# Nanobody substitutions against a Eubacteriales IF-2 N-terminal domain-containing protein

The target is the translation initiation factor IF-2 N-terminal domain-containing protein from Eubacteriales.

Target sequence: MKGKITMKVFELAKEIGVPSSDVVALLKENEVPVKNHMTPLSDEAIEMVRANYITVQDEPEKVEVKEPKKVVKTDADYRPEEMIPCRSLFAGVLLFTGDHTHMTYAFNGAGDRRNIEYQDLKAAMLQHKGSIFDPDIIIEDENLINDEHWFEVKEVYENMFNEKDIEKVMNLPYRDFEKAFIQLPITAKNRIITTYATQMENGTFEQWNKAKIIDKVCGTRFDLKM

Starting nanobody (VHH) binder, numbered sequentially: QVQLVETGGGLVQPGGSLRLSCTASGFTIGDYSMYWVRQAPGKGLEWLSEIEGGGDDTSYADSVKGRFTISRDNAKNTLYLQMNSLQPDDTAVYFCAKEDYDDDGNFSYLYYWGQGTQVTVSS

Co-folded model of the target and the binder:
């Protein structure tokens, strides 16, 4: 006769050898109610979590074996001087001066990328600088953005226009593009600017007539990248 | 209306010097951070230097540190860039720019530019 087992998230995480946060994330992904690492788990939840990690054990020594979970780097794991990749959404020159290093980081147009030291970036985030929360720069470090200390930044990113809506505007005929572009919210305008700048950087951009419209409307200098 | 006009460009031999001027109208140059940027042929914009508003603190990109000096004359409402030890890869159109936000924040947004002045360094 098997009794009901009230195992908590942290106990299961210890048994498996993974962080409790990974177990909480897995449970939430599968729509199991869970609040924190102290949440008691049903037998069904326990077996679902165990089954997820059994799949990994089938091919342990293969070089190309898919890992079930990466070790998740958290906010506490970043060194102060660690370089964090960022991308500008601003069509002109955007300068950031770090409070800790006194370095000036220069983004030379929309889609331009620079690495910012973690200590300077975090200080700006904690001060709720508009450039981070509007946003005017995008932090391109997935581990940092998924950390709980950066949740407000992640939330801003999730509320930006979806890719389909942006693609519809970008695919408009030249004559219709200007009117549609003017009507877009600033975040959507910046998304199109970033897409075009990325295509220019990769050498795949061909729609220079629309880039000229963006320069006219937003004061960008895509003409300098031609 | 804000207007920035760059002058002082020209043709110079390697190792030579030039002094660029940027005359501003429509605002008081000393109240804002001011910048020099350049664009070399076929390349993107490059930030070169800043002089902070309300003071004399300056900063430079590594590519020009020790060779270029930013300064301003508030009485003439004019920004300067002294360029020494010029090399062929300094060939570019040089622009001055005004900070668009007058706050004490860490971010500066440069919307307003002059028309630029051409600097050509060749033998």
């Amino acid at each position: 006769m098997k009794g009901k087992i009230t195992m908590k998230v942290f106990e299961l995480a210890k048994e498996i050898g993974v962080p409790s946060s990974d177990v909480v994330a897995l449970l939430k992904e599968n729509e199991v109610p869970v609040k924190n690492h102290m949440t008691p788990l049903s037998d069904e939840a326990i077996e679902m979590v165990r089954a997820n990690y059994i799949t990994v054990q089938d091919e342990p020594e293969k070089v190309e074996v898919k890992e079930p979970k990466k070790v998740v780097k958290t906010d506490a794991d970043y060194r102060p001087e660690e370089m964090i990749p960022c991308r500008s959404l601003f069509a002109g020159v955007l300068l950031f001066t770090g409070d800790h290093t006194h370095m000036t980081y220069a983004f030379n147009g929309a889609g331009d990328r620079r690495n910012i030291e973690y200590q300077d970036l975090k200080a700006a985030m904690l001060q709720h600088k508009g450039s981070i929360f509007d946003p005017d720069i995008i932090i391109e470090d997935e581990n940092l953005i998924n950390d709980e200390h950066w949740f407000e930044v992640k939330e801003v990113y999730e509320n930006m226009f979806n890719e389909k809506d942006i693609e519809k505007v970008m695919n408009l005929p030249y004559r219709d593009f200007e009117k549609a572009f003017i009507q877009l919210p600033i975040t959507a305008k910046n998304r199109i600017i970033t897409t075009y700048a990325t295509q220019m950087e990769n050498g795949t951009f061909e729609q220079w007539n629309k880039a000229k419209i963006i320069d006219k409307v937003c004061g960008t200098r895509f003409d300098l990248k031609m | 209306q804000v207007q920035l006009v760059e002058t002082g460009g020209g043709l110079v031999q390697p190792g030579g010097s030039l002094r660029l001027s940027c005359t501003a109208s429509g605002f008081t140059i000393g109240d804002y951070s001011m910048y020099w940027v350049r664009q070399a042929p076929g390349k993107g914009l490059e930030w070169l230097s800043e002089i902070e508003g309300g003071g004399d603190d300056t900063s430079y990109a590594d590519s020009v540190k020790g060779r270029f000096t930013i300064s301003r004359d508030n009485a003439k409402n004019t920004l300067y860039l002294q360029m020494n030890s010029l090399q062929p890869d300094d060939t570019a159109v040089y622009f001055c720019a005004k900070e668009d936000y007058d706050d004490d924040g860490n971010f500066s947004y440069l919307y307003y530019w002059g028309q630029g002045t051409q600097v050509t360094v060749s033998s």

All structures and binding outcomes here are computer predictions rather than measurements.

1. The Phe107Leu substitution is predicted to compromise affinity for the target. In the starting binder, Phe107 of CDR3 rests against target Leu94, Phe96, Lys129, Ser131 and Ile137, a partly hydrophobic patch. The leucine mutant cannot be placed reliably on the target, so its contacts offer no explanation. The starting design remains the current lead.

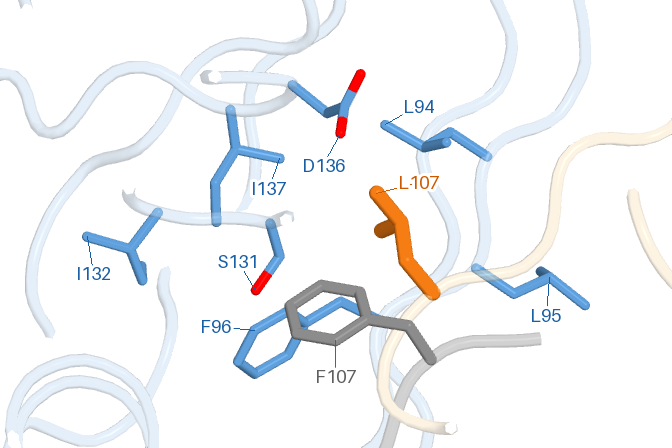
Phe107Leu, with the old side chain gray, the new one orange and target residues, including Leu94, Phe96 and Ile137, blue. Only one of the repeated predictions is pictured each time, with dashes for its possible hydrogen bonds; only those that persist from model to model count as bonds in the text.

2. Predicted affinity for the Phe107Val mutant stays about the same. Valine reaches only target Leu94 and Ser131, while binder Asn106 loses contacts with target Phe96, Thr97 and Asp99 and gains a hydrogen bond to Ser131. An aromatic ring thus appears dispensable at position 107. The substitution is not kept.

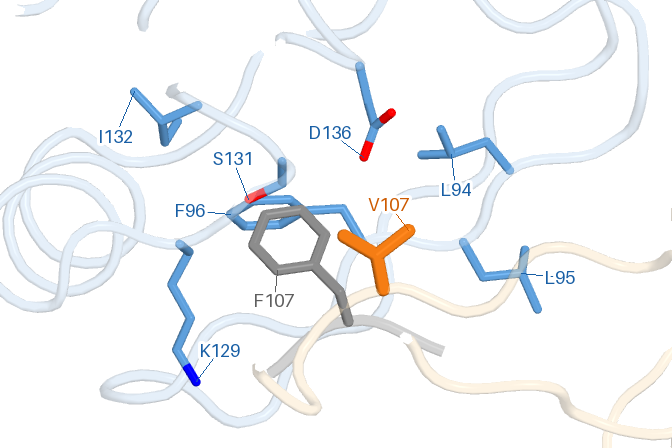
Phe107Val beside target Leu94, Phe96 and Ser131.

3. With Tyr35Leu, Phe107Tyr and Ser108Thr, binding is expected to decrease relative to the current lead. In the lead, Tyr35 of CDR1 touches target Leu95, and binder Ser108 pairs with the backbone of that same residue. The mutant has no dependable pose, and the loss cannot be assigned to any one substitution. All are dropped.

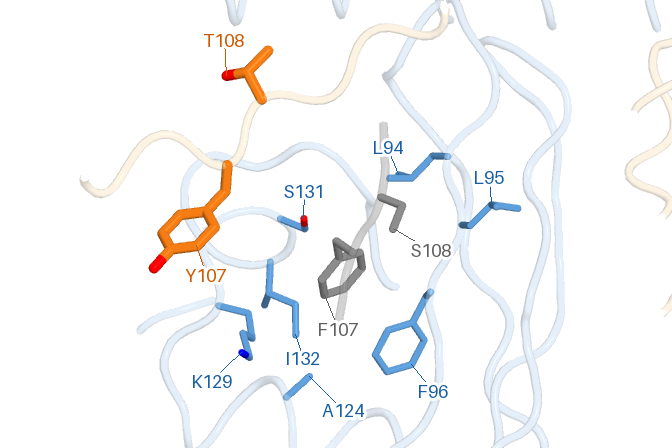
Phe107Tyr and Ser108Thr overlaid on the earlier pose, near target Leu94, Leu95 and Phe96.

4. Together, Phe107Pro, Tyr109Leu and Tyr111Arg render the binder less sticky toward the target in the prediction. Both CDR3 tyrosines lie against target Phe90 in the lead, and Tyr109 also hydrogen-bonds to target Ser131 and Asp136. A leucine side chain cannot make those bonds, and proline restricts the backbone, but without a trustworthy pose the cause is unresolved. The lead stands.

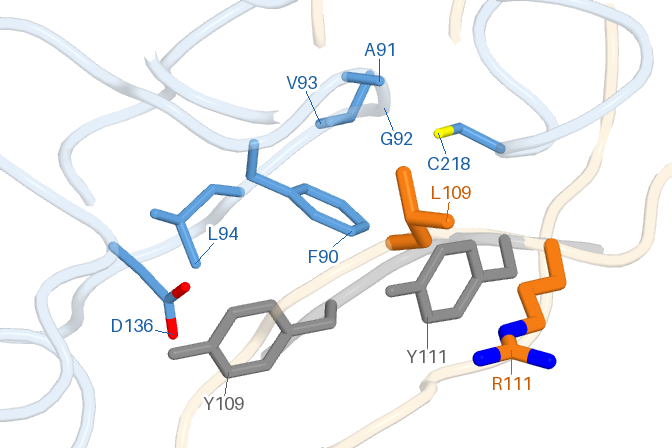
Tyr111Arg and Tyr109Leu superimposed on the earlier pose, near target Phe90, Leu94 and Asp136.

5. Under Glu99Asp, Phe107Val and Tyr109Pro, the modelled interaction is essentially unaffected. Binder position 99 has no lasting target contact in either form, and Val107 meets target Leu94, Phe96 and Ser131. Pro109 retains packing against target Phe90 and Leu94 but gives up the tyrosine's hydrogen bonds, which suggests they are not essential in this combination. Nothing is carried forward.

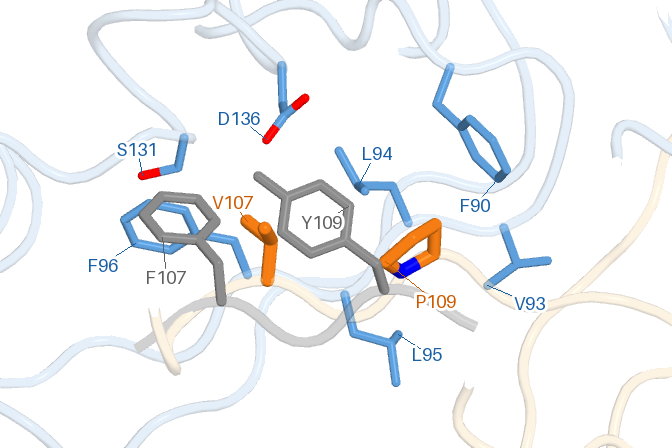
Phe107Val and Tyr109Pro with target Phe90, Leu94 and Phe96.

6. The combination of Gly105Ser, Phe107Val and Tyr109Arg boosts predicted affinity and becomes the current lead. Where Gly105 only grazes target Lys129, Ser105 sits against target Gly130 and hydrogen-bonds through the backbone with Ser131. Val107 contacts target Leu94 and Phe96. Arg109 keeps the packing against target Phe90 and Leu94, and its positive charge forms a salt bridge with Asp136. The pose shifts, and binder Asp103 and Asp104 gain backbone hydrogen bonds to target Lys129 and Gly130, respectively. Both the charge pair and the added backbone bonding may help, though neither is tested alone.

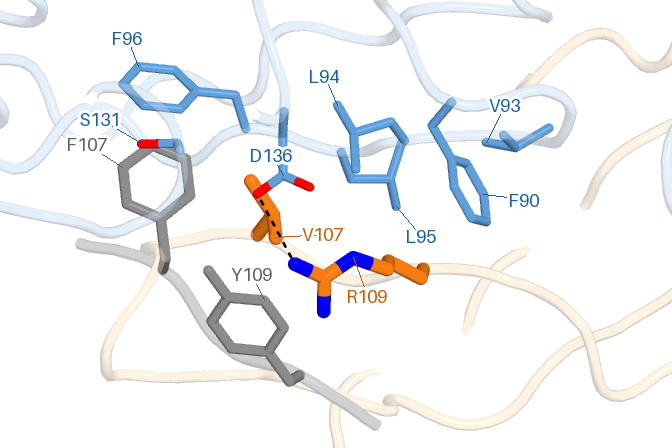
Phe107Val and Tyr109Arg among target Phe90, Leu94, Phe96 and Asp136.

7. Predicted affinity for the Ser105Pro mutant goes down sharply. In the lead, Ser105 pairs its backbone with that of target Ser131. Proline has no amide hydrogen to donate and limits backbone angles, so it plausibly disrupts this pairing, although no reliable complex is available to confirm that. Ser105 stays.

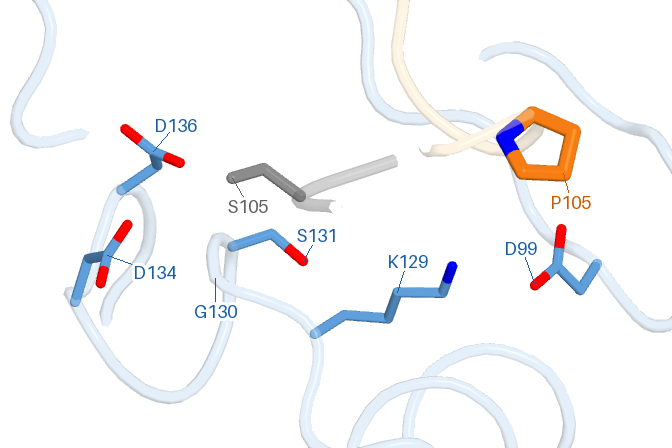
Ser105Pro laid over the earlier pose, beside target Lys129, Gly130 and Ser131.

8. With Asp103Lys, Asp104His and Tyr111Phe, binding is expected to stay about level with the current lead. Positions 103 and 104 keep their bonds to target Lys129 and Gly130. These run through the backbone, which may be why even a charge reversal is tolerated. Phe111 still touches target Phe90 and adds Ile193, with no evident net benefit. The lead is unchanged.

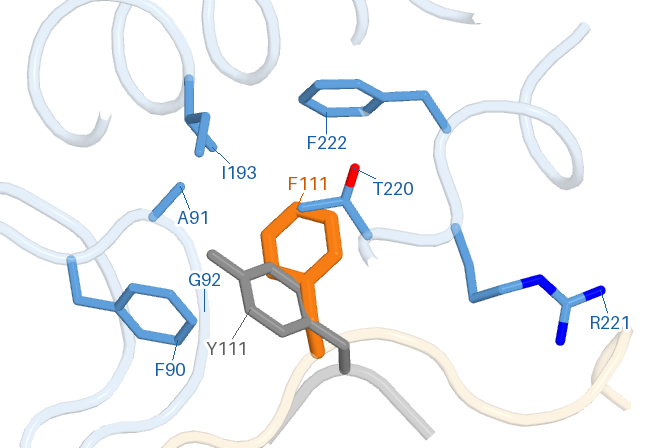
Tyr111Phe near target Phe90 and Ile193.

9. Asn106Gln leaves the modelled binder about as sticky as before. The longer amide preserves packing against target Phe96 and Lys129 and hydrogen bonds to Thr97 and Asp99, losing only the bond to Lys129. This polar site seems to accept an amide of either length. The lead keeps Asn106.

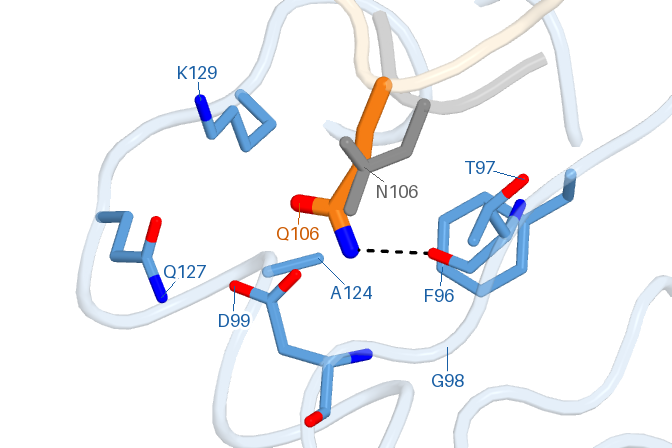
Asn106Gln with target Phe96, Thr97, Asp99 and Lys129.

10. Under Glu50Tyr, Tyr101Thr and Leu110Trp, the interaction is predicted to be strongly disfavoured. In the lead, Glu50 of CDR2 and Tyr101 of CDR3 only brush target Thr104 and Thr97, respectively. Leu110 is more engaged, pairing with the backbone of target Val93 and resting on Val93 and Leu95. Tryptophan may be too bulky there, but the mutant's placement is uncertain and the other substitutions could contribute. None is retained.

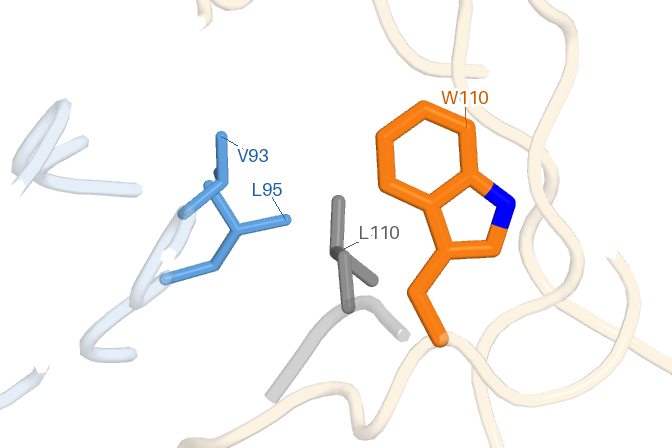
Leu110Trp overlaid on the earlier pose, next to target Val93 and Leu95.

11. The Tyr35Asn, Asp57Tyr and Ser108Ala substitutions boost computed affinity, and all enter the current lead. Asn35 largely withdraws from target Leu95, and CDR2 position 57 has no persistent contact before or after. Ala108 keeps the backbone bond to Leu95 but loses the serine's packing. Elsewhere, binder Phe95 gains contact with target Leu224, and binder Tyr112 and Gly114 with target Arg221. Contacts at the substituted sites themselves do not explain the gain.

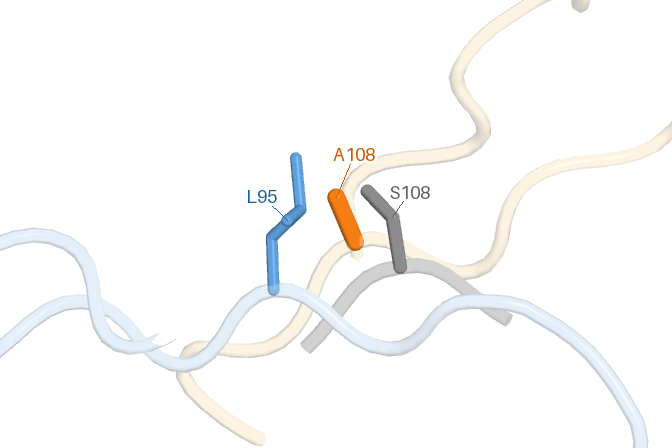
Ser108Ala beside target Leu95, with the old binder laid onto the new pose.

12. Predicted affinity for the Asn35Gln, Glu50Leu and Asn106Leu mutant falls steeply. Position 35 remains marginal, and position 50 loses its faint contact with target Leu95. Leu106 holds the backbone bond to target Thr97 and lies against Phe96 and Lys129, but its side chain cannot hydrogen-bond to Asp99 or Lys129. Binder Tyr112 also leaves target Arg221. Placing a hydrocarbon beside charged partners is a plausible cost, though it is not isolated here. The mutant is set aside.

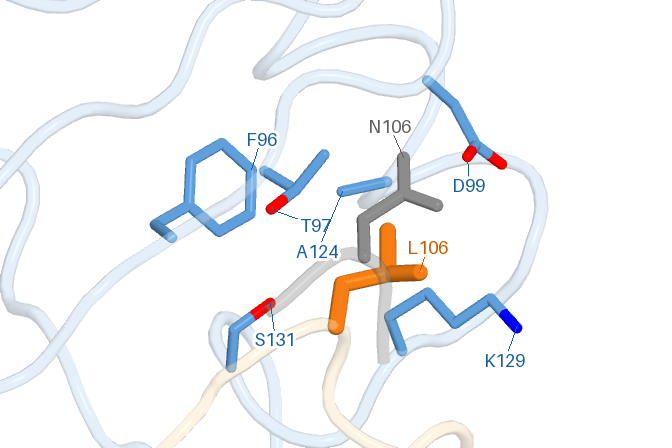
Asn106Leu among target Phe96, Thr97, Asp99 and Lys129.

13. With Asp103Glu, Asn106His and Leu110Met, binding is expected to weaken relative to the current lead. His106 still hydrogen-bonds to target Asp99 and Lys129, and Met110 covers target Val93 and Leu95. However, binder positions 103, 106 and 110 lose their backbone bonds to target Lys129, Thr97 and Val93, respectively. Side-chain contact apparently does not make up for lost backbone pairing. The lead carries on as it is.

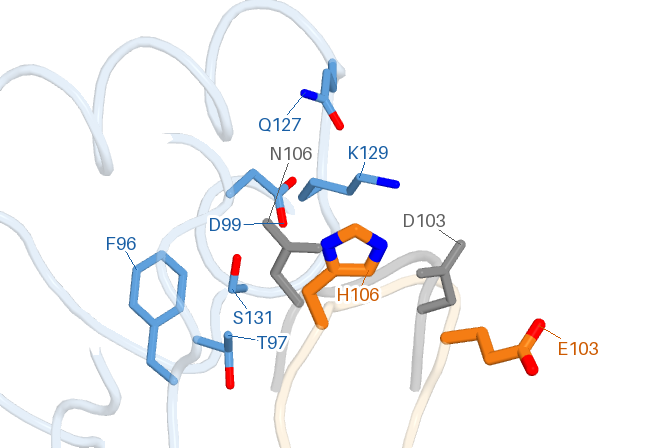
Asn106His and Asp103Glu near target Thr97, Asp99 and Lys129.

14. Ala108Val is predicted to make the binder less sticky. Valine keeps the backbone bond to target Leu95 and adds packing against it, but the pose shifts. One reading is that a branched side chain fits here only by displacing the binder, so the extra contact comes at a price. Ala108 is retained.

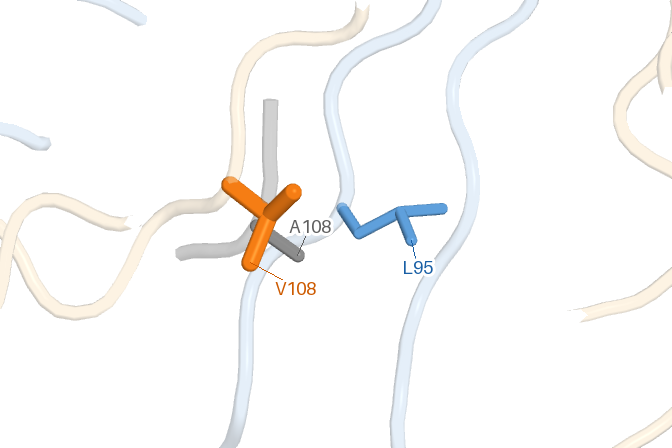
Ala108Val next to target Leu95.

15. Under Tyr111Ser, the modelled interaction is favoured, and this mutant becomes the current lead. By this stage Tyr111 has no stable target contact, and serine makes none either. Framework Trp47 gains contact with target Thr104, while the binder's contacts with target Arg221 and Leu224 disappear. The effect seems indirect, and the contacts do not clearly account for it.

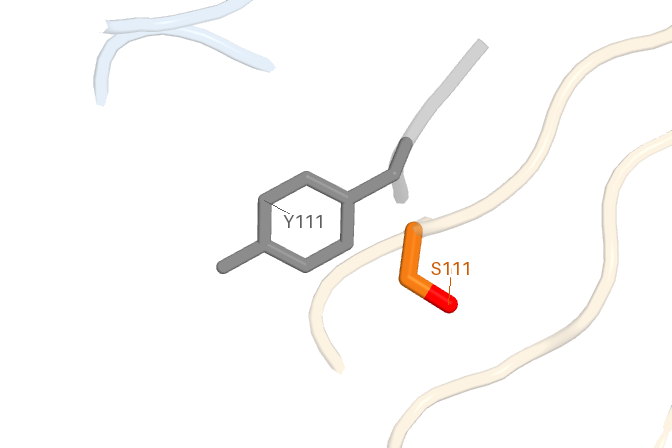
Tyr111Ser, with no target residue close enough to be drawn.

16. The Ser59Asn, Asp104Asn and Val107Pro substitutions severely compromise predicted affinity. Asn59 of CDR2 gains a hydrogen bond to target Thr104, but binder positions 104 and 105 lose their backbone pairing with target Gly130 and Ser131, and Asp103 loses its bond to target Lys129. Pro107 trades target Phe96 for Ser131 and Asp136, and binder Asn106 now pairs with Ser131. Proline may push the loop out of register, although the accompanying substitutions could share the blame. The mutant is not adopted.

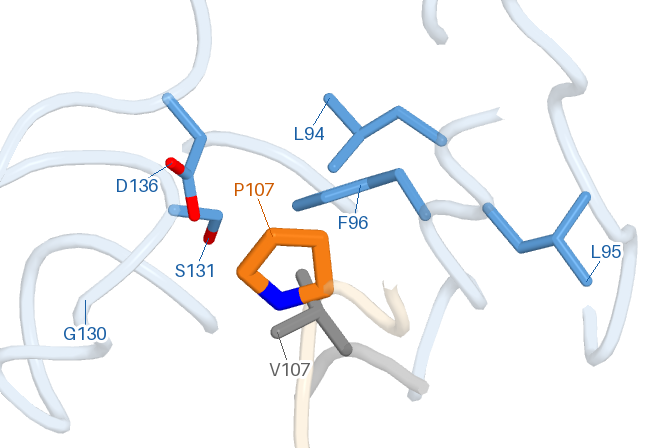
Val107Pro with target Leu94, Phe96, Ser131 and Asp136.

The best design overall is mutant 15, which carries Tyr35Asn, Asp57Tyr, Gly105Ser, Phe107Val, Ser108Ala, Tyr109Arg and Tyr111Ser. It is predicted to bind far better than the starting design, with moderate confidence in the modelled interface.

Final sequence: QVQLVETGGGLVQPGGSLRLSCTASGFTIGDYSMNWVRQAPGKGLEWLSEIEGGGDYTSYADSVKGRFTISRDNAKNTLYLQMNSLQPDDTAVYFCAKEDYDDDSNVARLSYWGQGTQVTVSS

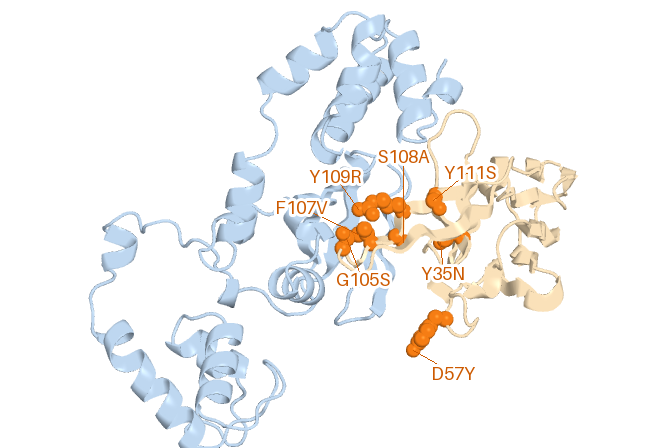
The whole final complex, with the target pale blue, the binder pale orange and side chains that differ from the start as orange spheres.

For this target, the predictions favour a binder whose CDR3 positions 103 to 110 hydrogen-bond through the backbone along target Val93 to Thr97 and Lys129 to Ser131. On the binder, they favour serine at 105, an amide at 106 facing target Asp99, and a small residue such as alanine at 108. Valine at 107 suffices for target Leu94 and Phe96, while arginine at 109 combines packing against target Phe90 with a salt bridge to Asp136. Leucine at 110 joins framework Val37, Leu45, Trp47 and Trp113 in a hydrophobic cluster around target Val93. Side chains at 103 and 104 look more open to change, provided the backbone bonds survive, and 111 needs no aromatic ring.

The predictions argue against proline at 105, leucine at 107 and valine at 108, each tested alone. Proline at 107, leucine or histidine at 106, and tryptophan or methionine at 110 are also suspect, though they appear only in combinations. In general, the predictions favour preserving the loop's backbone pairing over adding side-chain contact.